Scientist: A histidine sits among glutamates on a helical face of our target, an HTH gntR-type domain-containing protein from Actinomycetes.

The target sequence is: MTDTASAPRVDGETIFLTLRGEILAGVHQPGTAIRETSLAERFGVSRTPVREALSRLQHERLLERVARGLQVPQVDPQQVIQIYDMRILLEEEAARQAAKARQFPDLMRLEALLQRDRQLQDPDDHTRITTNLEFHAAMWNCAHNAVLRDLLDRLSTHLIHAPRSTLSTGNRWAESLDEHEALIHAIEQQDSDAAGKIARQHMETARTLRLQLLRETALQHPLADHRSQR

The starting nanobody is: QGQLVESGGGLVQPGGSLRLSCADAGDISSSGGMAWYRQAPGKERELVARIYRQGYANYADFVKGRFTISRDNAKSTLYLQMNSLKPEDTAMYYCARRDYGSSSRDDYDYWGQGTRVTVSA

In silico complex, binder last:
Amino acid sequence: MTDTASAPRVDGETIFLTLRGEILAGVHQPGTAIRETSLAERFGVSRTPVREALSRLQHERLLERVARGLQVPQVDPQQVIQIYDMRILLEEEAARQAAKARQFPDLMRLEALLQRDRQLQDPDDHTRITTNLEFHAAMWNCAHNAVLRDLLDRLSTHLIHAPRSTLSTGNRWAESLDEHEALIHAIEQQDSDAAGKIARQHMETARTLRLQLLRETALQHPLADHRSQR
Amino acid sequence: QGQLVESGGGLVQPGGSLRLSCADAGDISSSGGMAWYRQAPGKERELVARIYRQGYANYADFVKGRFTISRDNAKSTLYLQMNSLKPEDTAMYYCARRDYGSSSRDDYDYWGQGTRVTVSA
């Protein structure tokens, strides 16, 4: 009888991290309603820590408020294209500035992340998305430009709702890691033009693959798939 | 898993030029990256140049703009254009290929047998 408290107390941080992971992994389909009362029951807690976690998820744009409450954001292909167009411009500039402003600890961080990612054996979509975002954020940090970092964070959080990774198409995972390696070399050499070009091309490829995945999803899930089940 | 075969080496005078080629019997277009290395007598093998799938090239400091690495995916061939050659460039030149991202930055999976370059007055 030593394990009667085997379920540790669930706090707002644990609820937030759990839901964030589920949303990033595509457990909740776009447009899925997220209900405070259902979550309080699921986690065995009052509504207060759930409300706090949902507020954080809404501030991170992983949930959106609609007339009926909170939901997982709907995918709008036109908005996705617009976001990628802005990311291409901003990530190119972040790489150019990174090459000029990087410090030795920045390079160590980038190389450590690349080494970790190369050691992953056939990672799933969730892992590919999260590790890729971590590498990009580390690269943006090399620019030491908080305004640029904030803009890129907002744009990248908005794209998290896509349920599939562009890195899971064909050999793209391995190709992307080689592009990350090339980017590190350009930043290390303080070659702003090369760093910018590598980042721009990297993001242009991501845009092309995202559009392909959006088209494939539309063909597999006609409007009938959005109807309620009985 | 192609076999890499280098060619284009030879004897050249200082200031001269050579173009090395590396033919890959496999599918070069699927490789993650390729490189040229060299080994002079009594010295360790050293990187000369590397090129990534998307075309970014990186060179050893001693190259100083004299060499250009390129690849032709349609012909499954890697090139090294060597200009303004110096006696110090005398070495065995090796082609290397990496199929996918490796666990280390300079870890190449396949190596050719090499082609000799001799630069003498």
């Amino acid at each position: 009888m030593t394990d009667t408290a085997s379920a540790p107390r669930v706090d707002g941080e644990t609820i937030f991290l759990t839901l964030r992971g589920e949303i990033l992994a595509g457990v909740h389909q776009p447009g899925t309603a997220i209900r405070e009362t259902s979550l309080a029951e699921r986690f065995g807690v009052s509504r207060t820590p759930v409300r706090e976690a949902l507020s954080r998820l809404q501030h991170e744009r992983l949930l959106e408020r609609v007339a009926r409450g909170l939901q997982v954001p709907q995918v709008d292909p036109q908005q996705v294209i617009q976001i990628y167009d802005m990311r291409i411009l901003l990530e190119e500039e972040a790489a150019r500035q990174a090459a000029k402003a990087r410090q030795f600890p920045d390079l160590m961080r980038l190389e450590a992340l690349l080494q970790r990612d190369r050691q992953l054996q056939d990672p799933d979509d969730h892992t590919r998305i999260t590790t890729n975002l971590e590498f990009h954020a580390a690269m943006w940090n090399c620019a030491h430009n908080a305004v640029l970092r904030d803009l890129l964070d907002r744009l990248s959080t908005h794209l998290i709702h896509a349920p599939r990774s562009t890195l899971s198409t064909g050999n793209r995972w391995a190709e992307s890691l080689d592009e990350h390696e090339a980017l590190i070399h350009a930043i290390e050499q303080q070659d702003s033009d090369a760093a910018g070009k590598i980042a721009r091309q990297h993001m242009e490829t991501a845009r092309t693959l995202r559009l392909q995945l959006l088209r494939e999803t539309a063909l597999q899930h006609p409007l009938a798939d959005h109807r309620s089940q009985r | 898993q192609g076999q890499l075969v280098e060619s284009g080496g030879g004897l050249v005078q200082p200031g001269g030029s050579l173009r090395l080629s590396c033919a890959d019997a496999g599918d070069i277009s699927s490789s993650g990256g390729m490189a040229w290395y060299r080994q002079a007598p009594g010295k360790e093998r050293e990187l000369v140049a590397r090129i990534y799938r998307q075309g970014y090239a990186n060179y050893a400091d001693f190259v100083k703009g004299r060499f250009t690495i390129s690849r032709d995916n349609a012909k499954s061939t890697l090139y090294l254009q060597m200009n303004s050659l110096k006696p110090e460039d005398t070495a065995m030149y090796y082609c290397a290929r990496r199929d996918y991202g490796s666990s280390s930055r300079d870890d190449y999976d396949y190596w050719g047998q090499g082609t000799r370059v001799t630069v003498s007055a």

How do they meet?

Colleague: Every structure and outcome here is computed, not measured. Numbering runs sequentially along each chain, without an antibody scheme. That histidine, target His185, hydrogen-bonds to binder Arg50 and Tyr52 in the CDR2 loop and Arg105 in CDR3.

Scientist: In CDR3, Tyr100 rests against target Ala174, and Ser103 grazes target Gln115 and Arg118. What comes of changing tyrosine 100 to arginine and serine 103 to glycine?

Colleague: Predicted affinity is higher, making this mutant the current lead. Arg100 contacts target Asn171 and forms a salt bridge with Glu175, while the backbones of Gly103 and Gly101 hydrogen-bond to target Arg118 and Asp178, respectively. Charge pairing and loop flexibility may both contribute.

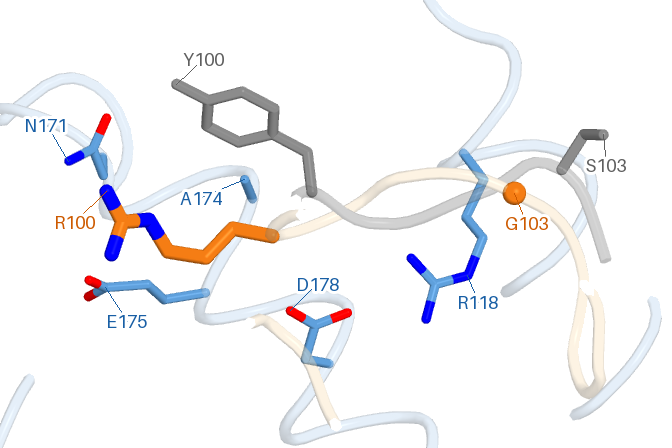
Tyrosine 100 to arginine and serine 103 to glycine, old side chains gray and new orange, with target Arg118, Glu175 and Asp178 in blue. These views use one predicted model apiece and draw its polar contacts as dashes; a bond that most other predictions lack is treated as absent in the text.

Scientist: What about glutamine 54 to asparagine with serine 102 to threonine? Gln54 skims target Glu179, Ala182, Ile198 and Gln201, and Ser102 hardly reaches Arg118.

Colleague: The pair gives higher predicted affinity and is carried forward. Asn54 keeps the same faint contacts, Thr102's backbone hydrogen-bonds to target Arg118, and Arg100 gains target Ala174. Branched threonine may steady the loop, but neither change is isolated.

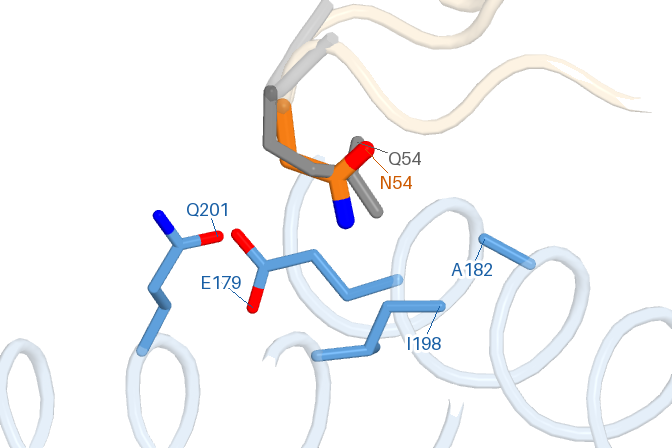
Glutamine 54 to asparagine, near target Glu179, Ala182, Ile198 and Gln201.

Scientist: Binder Tyr52 hydrogen-bonds to target Glu181 and His185, lying against both and Ala182, while Tyr59 brushes target Gln189. Suppose we change tyrosine 52 to methionine and tyrosine 59 to threonine?

Colleague: Predicted affinity is far lower, and no reliable binding arrangement emerges. Losing Tyr52's contacts is a plausible cause, though either change could matter.

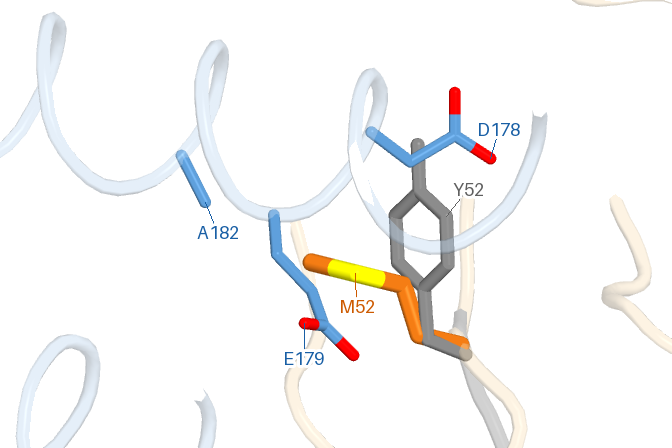
Tyrosine 52 to methionine, with the old binder overlaid on the new pose, near target Asp178, Glu179 and Ala182.

Scientist: And threonine 102 to tyrosine, where the backbone bonds to target Arg118?

Colleague: This mutant has lower predicted affinity. Tyr102 only grazes Arg118, and binder Tyr56 loses contact with target His185. The bulky ring may keep the backbone from settling into place.

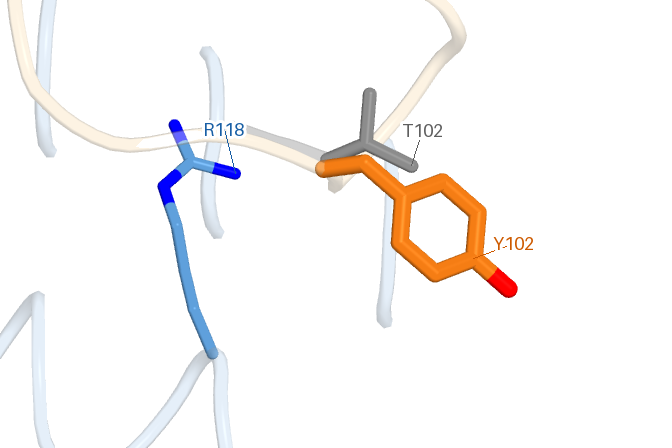
Threonine 102 to tyrosine, beside target Arg118.

Scientist: Take tyrosine 52 to asparagine with arginine 105 to lysine. In the current lead, Tyr52 bonds to target Glu181 and His185, while Arg105 just brushes Glu181.

Colleague: Much lower predicted affinity follows, with the binder's placement uncertain. Asparagine can hydrogen-bond but may lack the necessary reach; lysine's share is unknown.

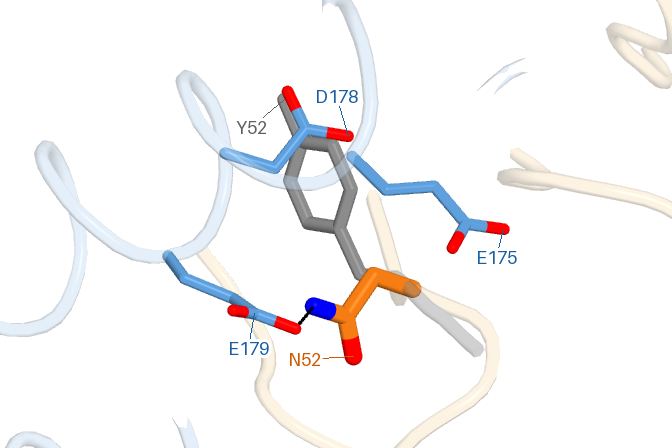
Tyrosine 52 to asparagine, with the old binder overlaid on the new pose, near target Glu175, Asp178 and Glu179.

Scientist: What does tyrosine 52 to leucine do alone, against those same target residues?

Colleague: It leaves predicted affinity far lower, without a dependable pose. This isolates position 52 and suggests that hydrophobic bulk cannot replace tyrosine's flat ring and hydroxyl.

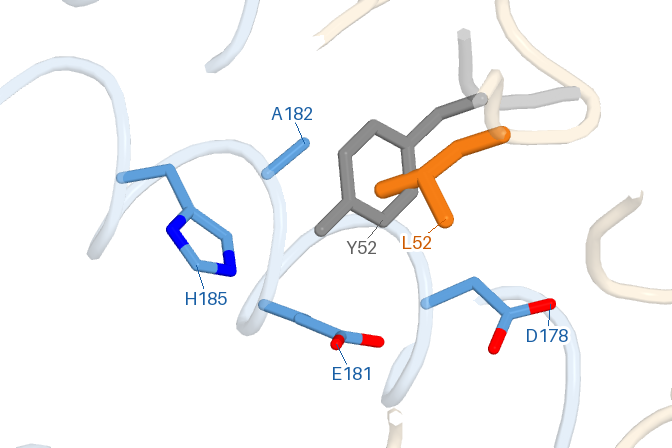
Tyrosine 52 to leucine, among target Asp178, Glu181, Ala182 and His185.

Scientist: Binder Arg98 forms a salt bridge with target Glu181 but sits near the similarly charged Arg118. How does arginine 98 to histidine fare?

Colleague: Predicted affinity is much lower, and the complex is poorly defined. Histidine, shorter and mostly neutral, probably gives up a bridge worth more than any repulsion it relieves.

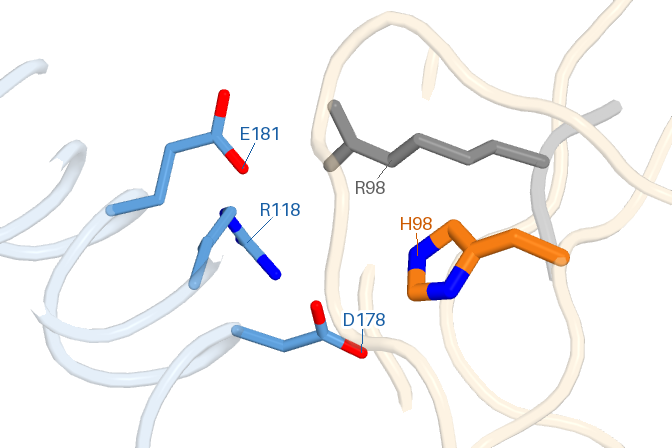
Arginine 98 to histidine, near target Arg118, Asp178 and Glu181.

Scientist: Consider tyrosine 56 to methionine. The ring lies against target Ala182, His185, Ala186, Ala194 and Ile198, with a hydrogen bond to Ala186's backbone.

Colleague: Here predicted affinity is higher, and this becomes the current lead. The binder shifts, setting Met56 against target Glu179, Ala182 and Ile198. Binder Arg50 trades packing against His185 for a salt bridge with Glu181. Tyr52 loses both hydrogen bonds but gains target Asp178, and binder Arg53 approaches Arg118. Flexible methionine may permit a better overall fit.

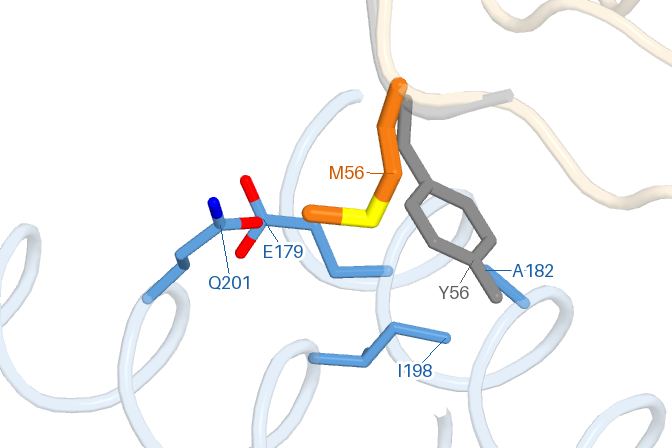
Tyrosine 56 to methionine, with the old binder overlaid on the new pose, near target Glu179, Ala182 and Ile198.

Scientist: Asn54 now touches target Glu175 and hydrogen-bonds to Glu179. What happens with asparagine 54 to glutamine?

Colleague: Predicted affinity comes out far lower. Gln54 keeps those contacts and adds a bond to Glu175's backbone, and Tyr52 regains its Glu181 bond. However, binder Arg53 leaves target Arg118 and Ala174 and loses its salt bridge with Asp178. In this pose, the longer side chain may dislodge its neighbor.

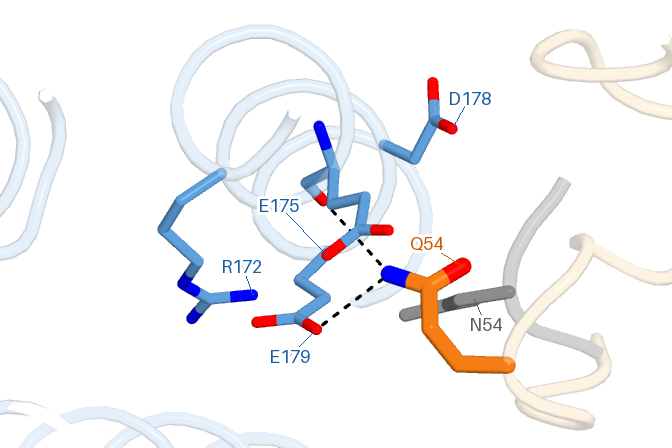
Asparagine 54 to glutamine, beside target Glu175, Asp178 and Glu179.

Scientist: How about tyrosine 52 to histidine with methionine 56 to serine? Tyr52 covers target Asp178, Glu181 and Ala182; Met56 meets Glu179, Ala182 and Ile198.

Colleague: The result is much lower predicted affinity and no trustworthy placement. Shrinking both side chains probably removes too much packing surface.

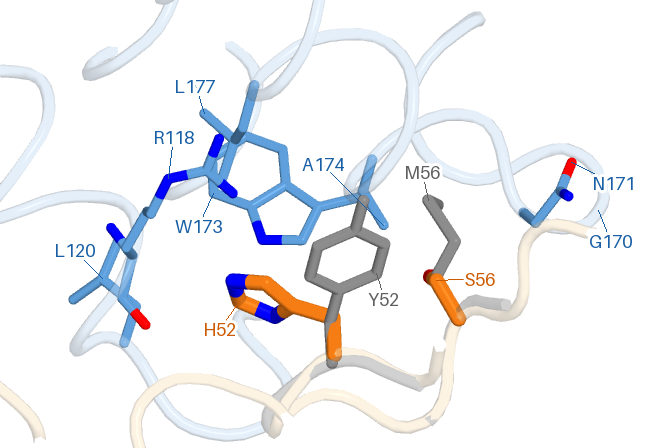
Tyrosine 52 to histidine and methionine 56 to serine, with the old binder overlaid on the new pose, near target Arg118, Trp173 and Ala174.

Scientist: Arg98 still pairs with target Glu181, close to Arg118. What of arginine 98 to asparagine?

Colleague: Its predicted affinity is far lower, with the pose unresolved. Like histidine, asparagine presumably lacks the length and charge for that bridge.

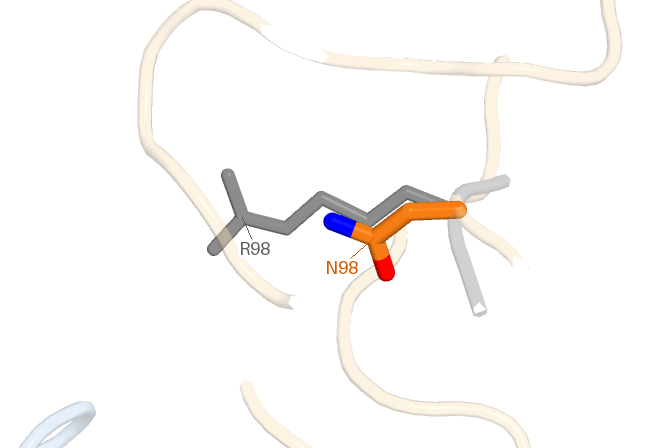
Arginine 98 to asparagine, with the old binder overlaid on the new pose and no target residue close enough to draw.

Scientist: Binder Asn58 touches target Ala182 and His185, bonding to Ala182's backbone, and Ser104 skims target Gln115. What follows from asparagine 58 to tryptophan and serine 104 to tyrosine?

Colleague: Predicted affinity is much lower, and no convincing complex forms. Either ring could crowd the interface, and Asn58's bond may be missed.

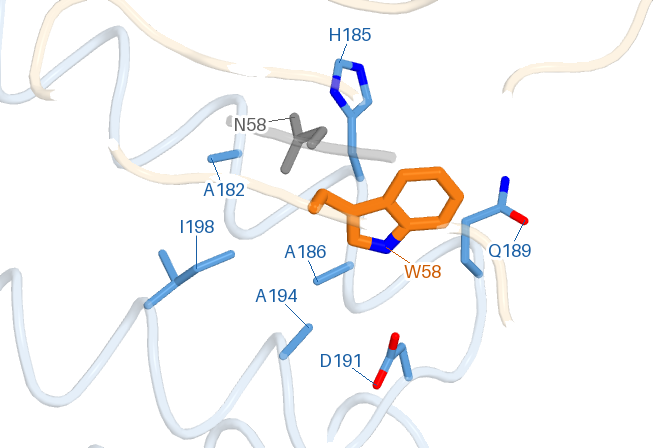
Asparagine 58 to tryptophan, near target Ala182, His185 and Ala186.

Scientist: And tyrosine 52 to lysine with serine 104 to arginine? Tyr52 lies against target Asp178, Glu181 and Ala182, with Ser104 just reaching Gln115.

Colleague: Together they make predicted affinity far lower, leaving the orientation in doubt. Even on this acidic surface, added positive charge apparently cannot compensate for the ring, though the two effects are inseparable.

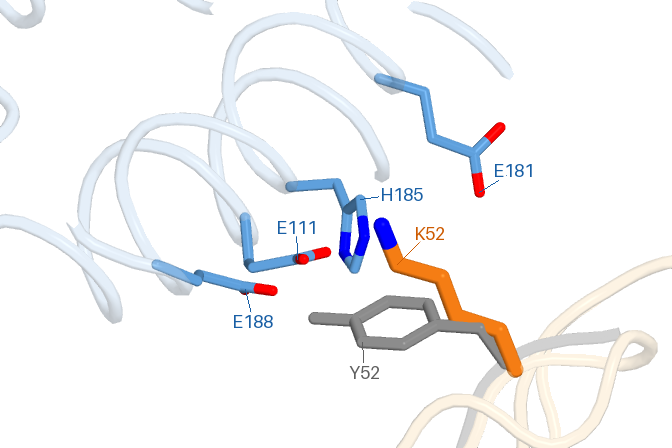
Tyrosine 52 to lysine, with the old binder overlaid on the new pose, near target Glu111, Glu181, His185 and Glu188.

Scientist: Gly103 lightly touches target Gln115. What does glycine 103 to leucine do?

Colleague: Predicted affinity is lower. Leu103 rests against target Arg118 and Gln119, but Thr102 loses those contacts and Gly101 loses its backbone bond to Arg118. Leucine seems to displace its neighbors.

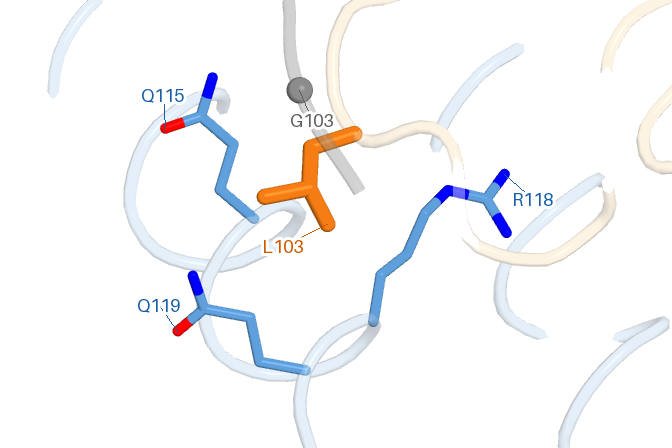
Glycine 103 to leucine, beside target Gln115, Arg118 and Gln119.

Scientist: Which design comes out best overall?

Colleague: The one carrying Asn54, Met56, Arg100, Thr102 and Gly103. Its predicted affinity is far higher than the starting nanobody's, with moderate confidence in the modelled interface.

Its sequence is: QGQLVESGGGLVQPGGSLRLSCADAGDISSSGGMAWYRQAPGKERELVARIYRNGMANYADFVKGRFTISRDNAKSTLYLQMNSLKPEDTAMYYCARRDRGTGSRDDYDYWGQGTRVTVSA

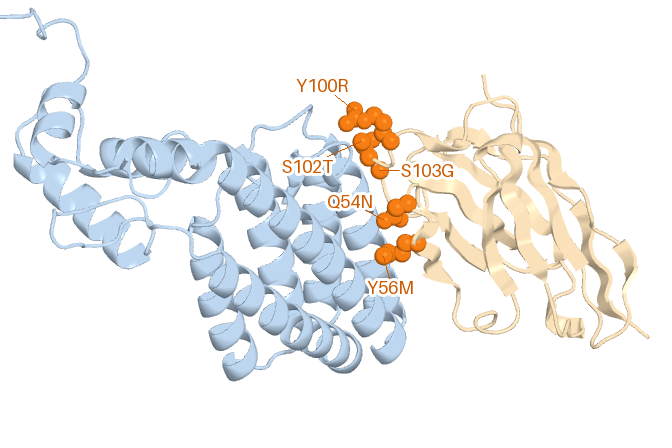
The whole final complex, target pale blue and binder pale orange, with side chains that differ from the start as orange spheres.

Scientist: So what does this target want from a binder?

Colleague: The predictions favor arginines placed against its acidic residues: binder Arg50 and Arg98 at target Glu181, Arg53 at Asp178, and Arg105 at Glu111 and Glu188. Of these, only Arg98 is probed alone. In CDR2 they favor tyrosine's ring at 52, a short amide at 54 and flexible methionine at 56, with Asn58 and Tyr59's backbone meeting target His185. In CDR3 they favor compact Thr102 and Gly103, in a loop that holds target Arg118. They argue against replacing Tyr52 or Arg98, lengthening Asn54 in this pose, or putting bulky side chains at 102 or 103.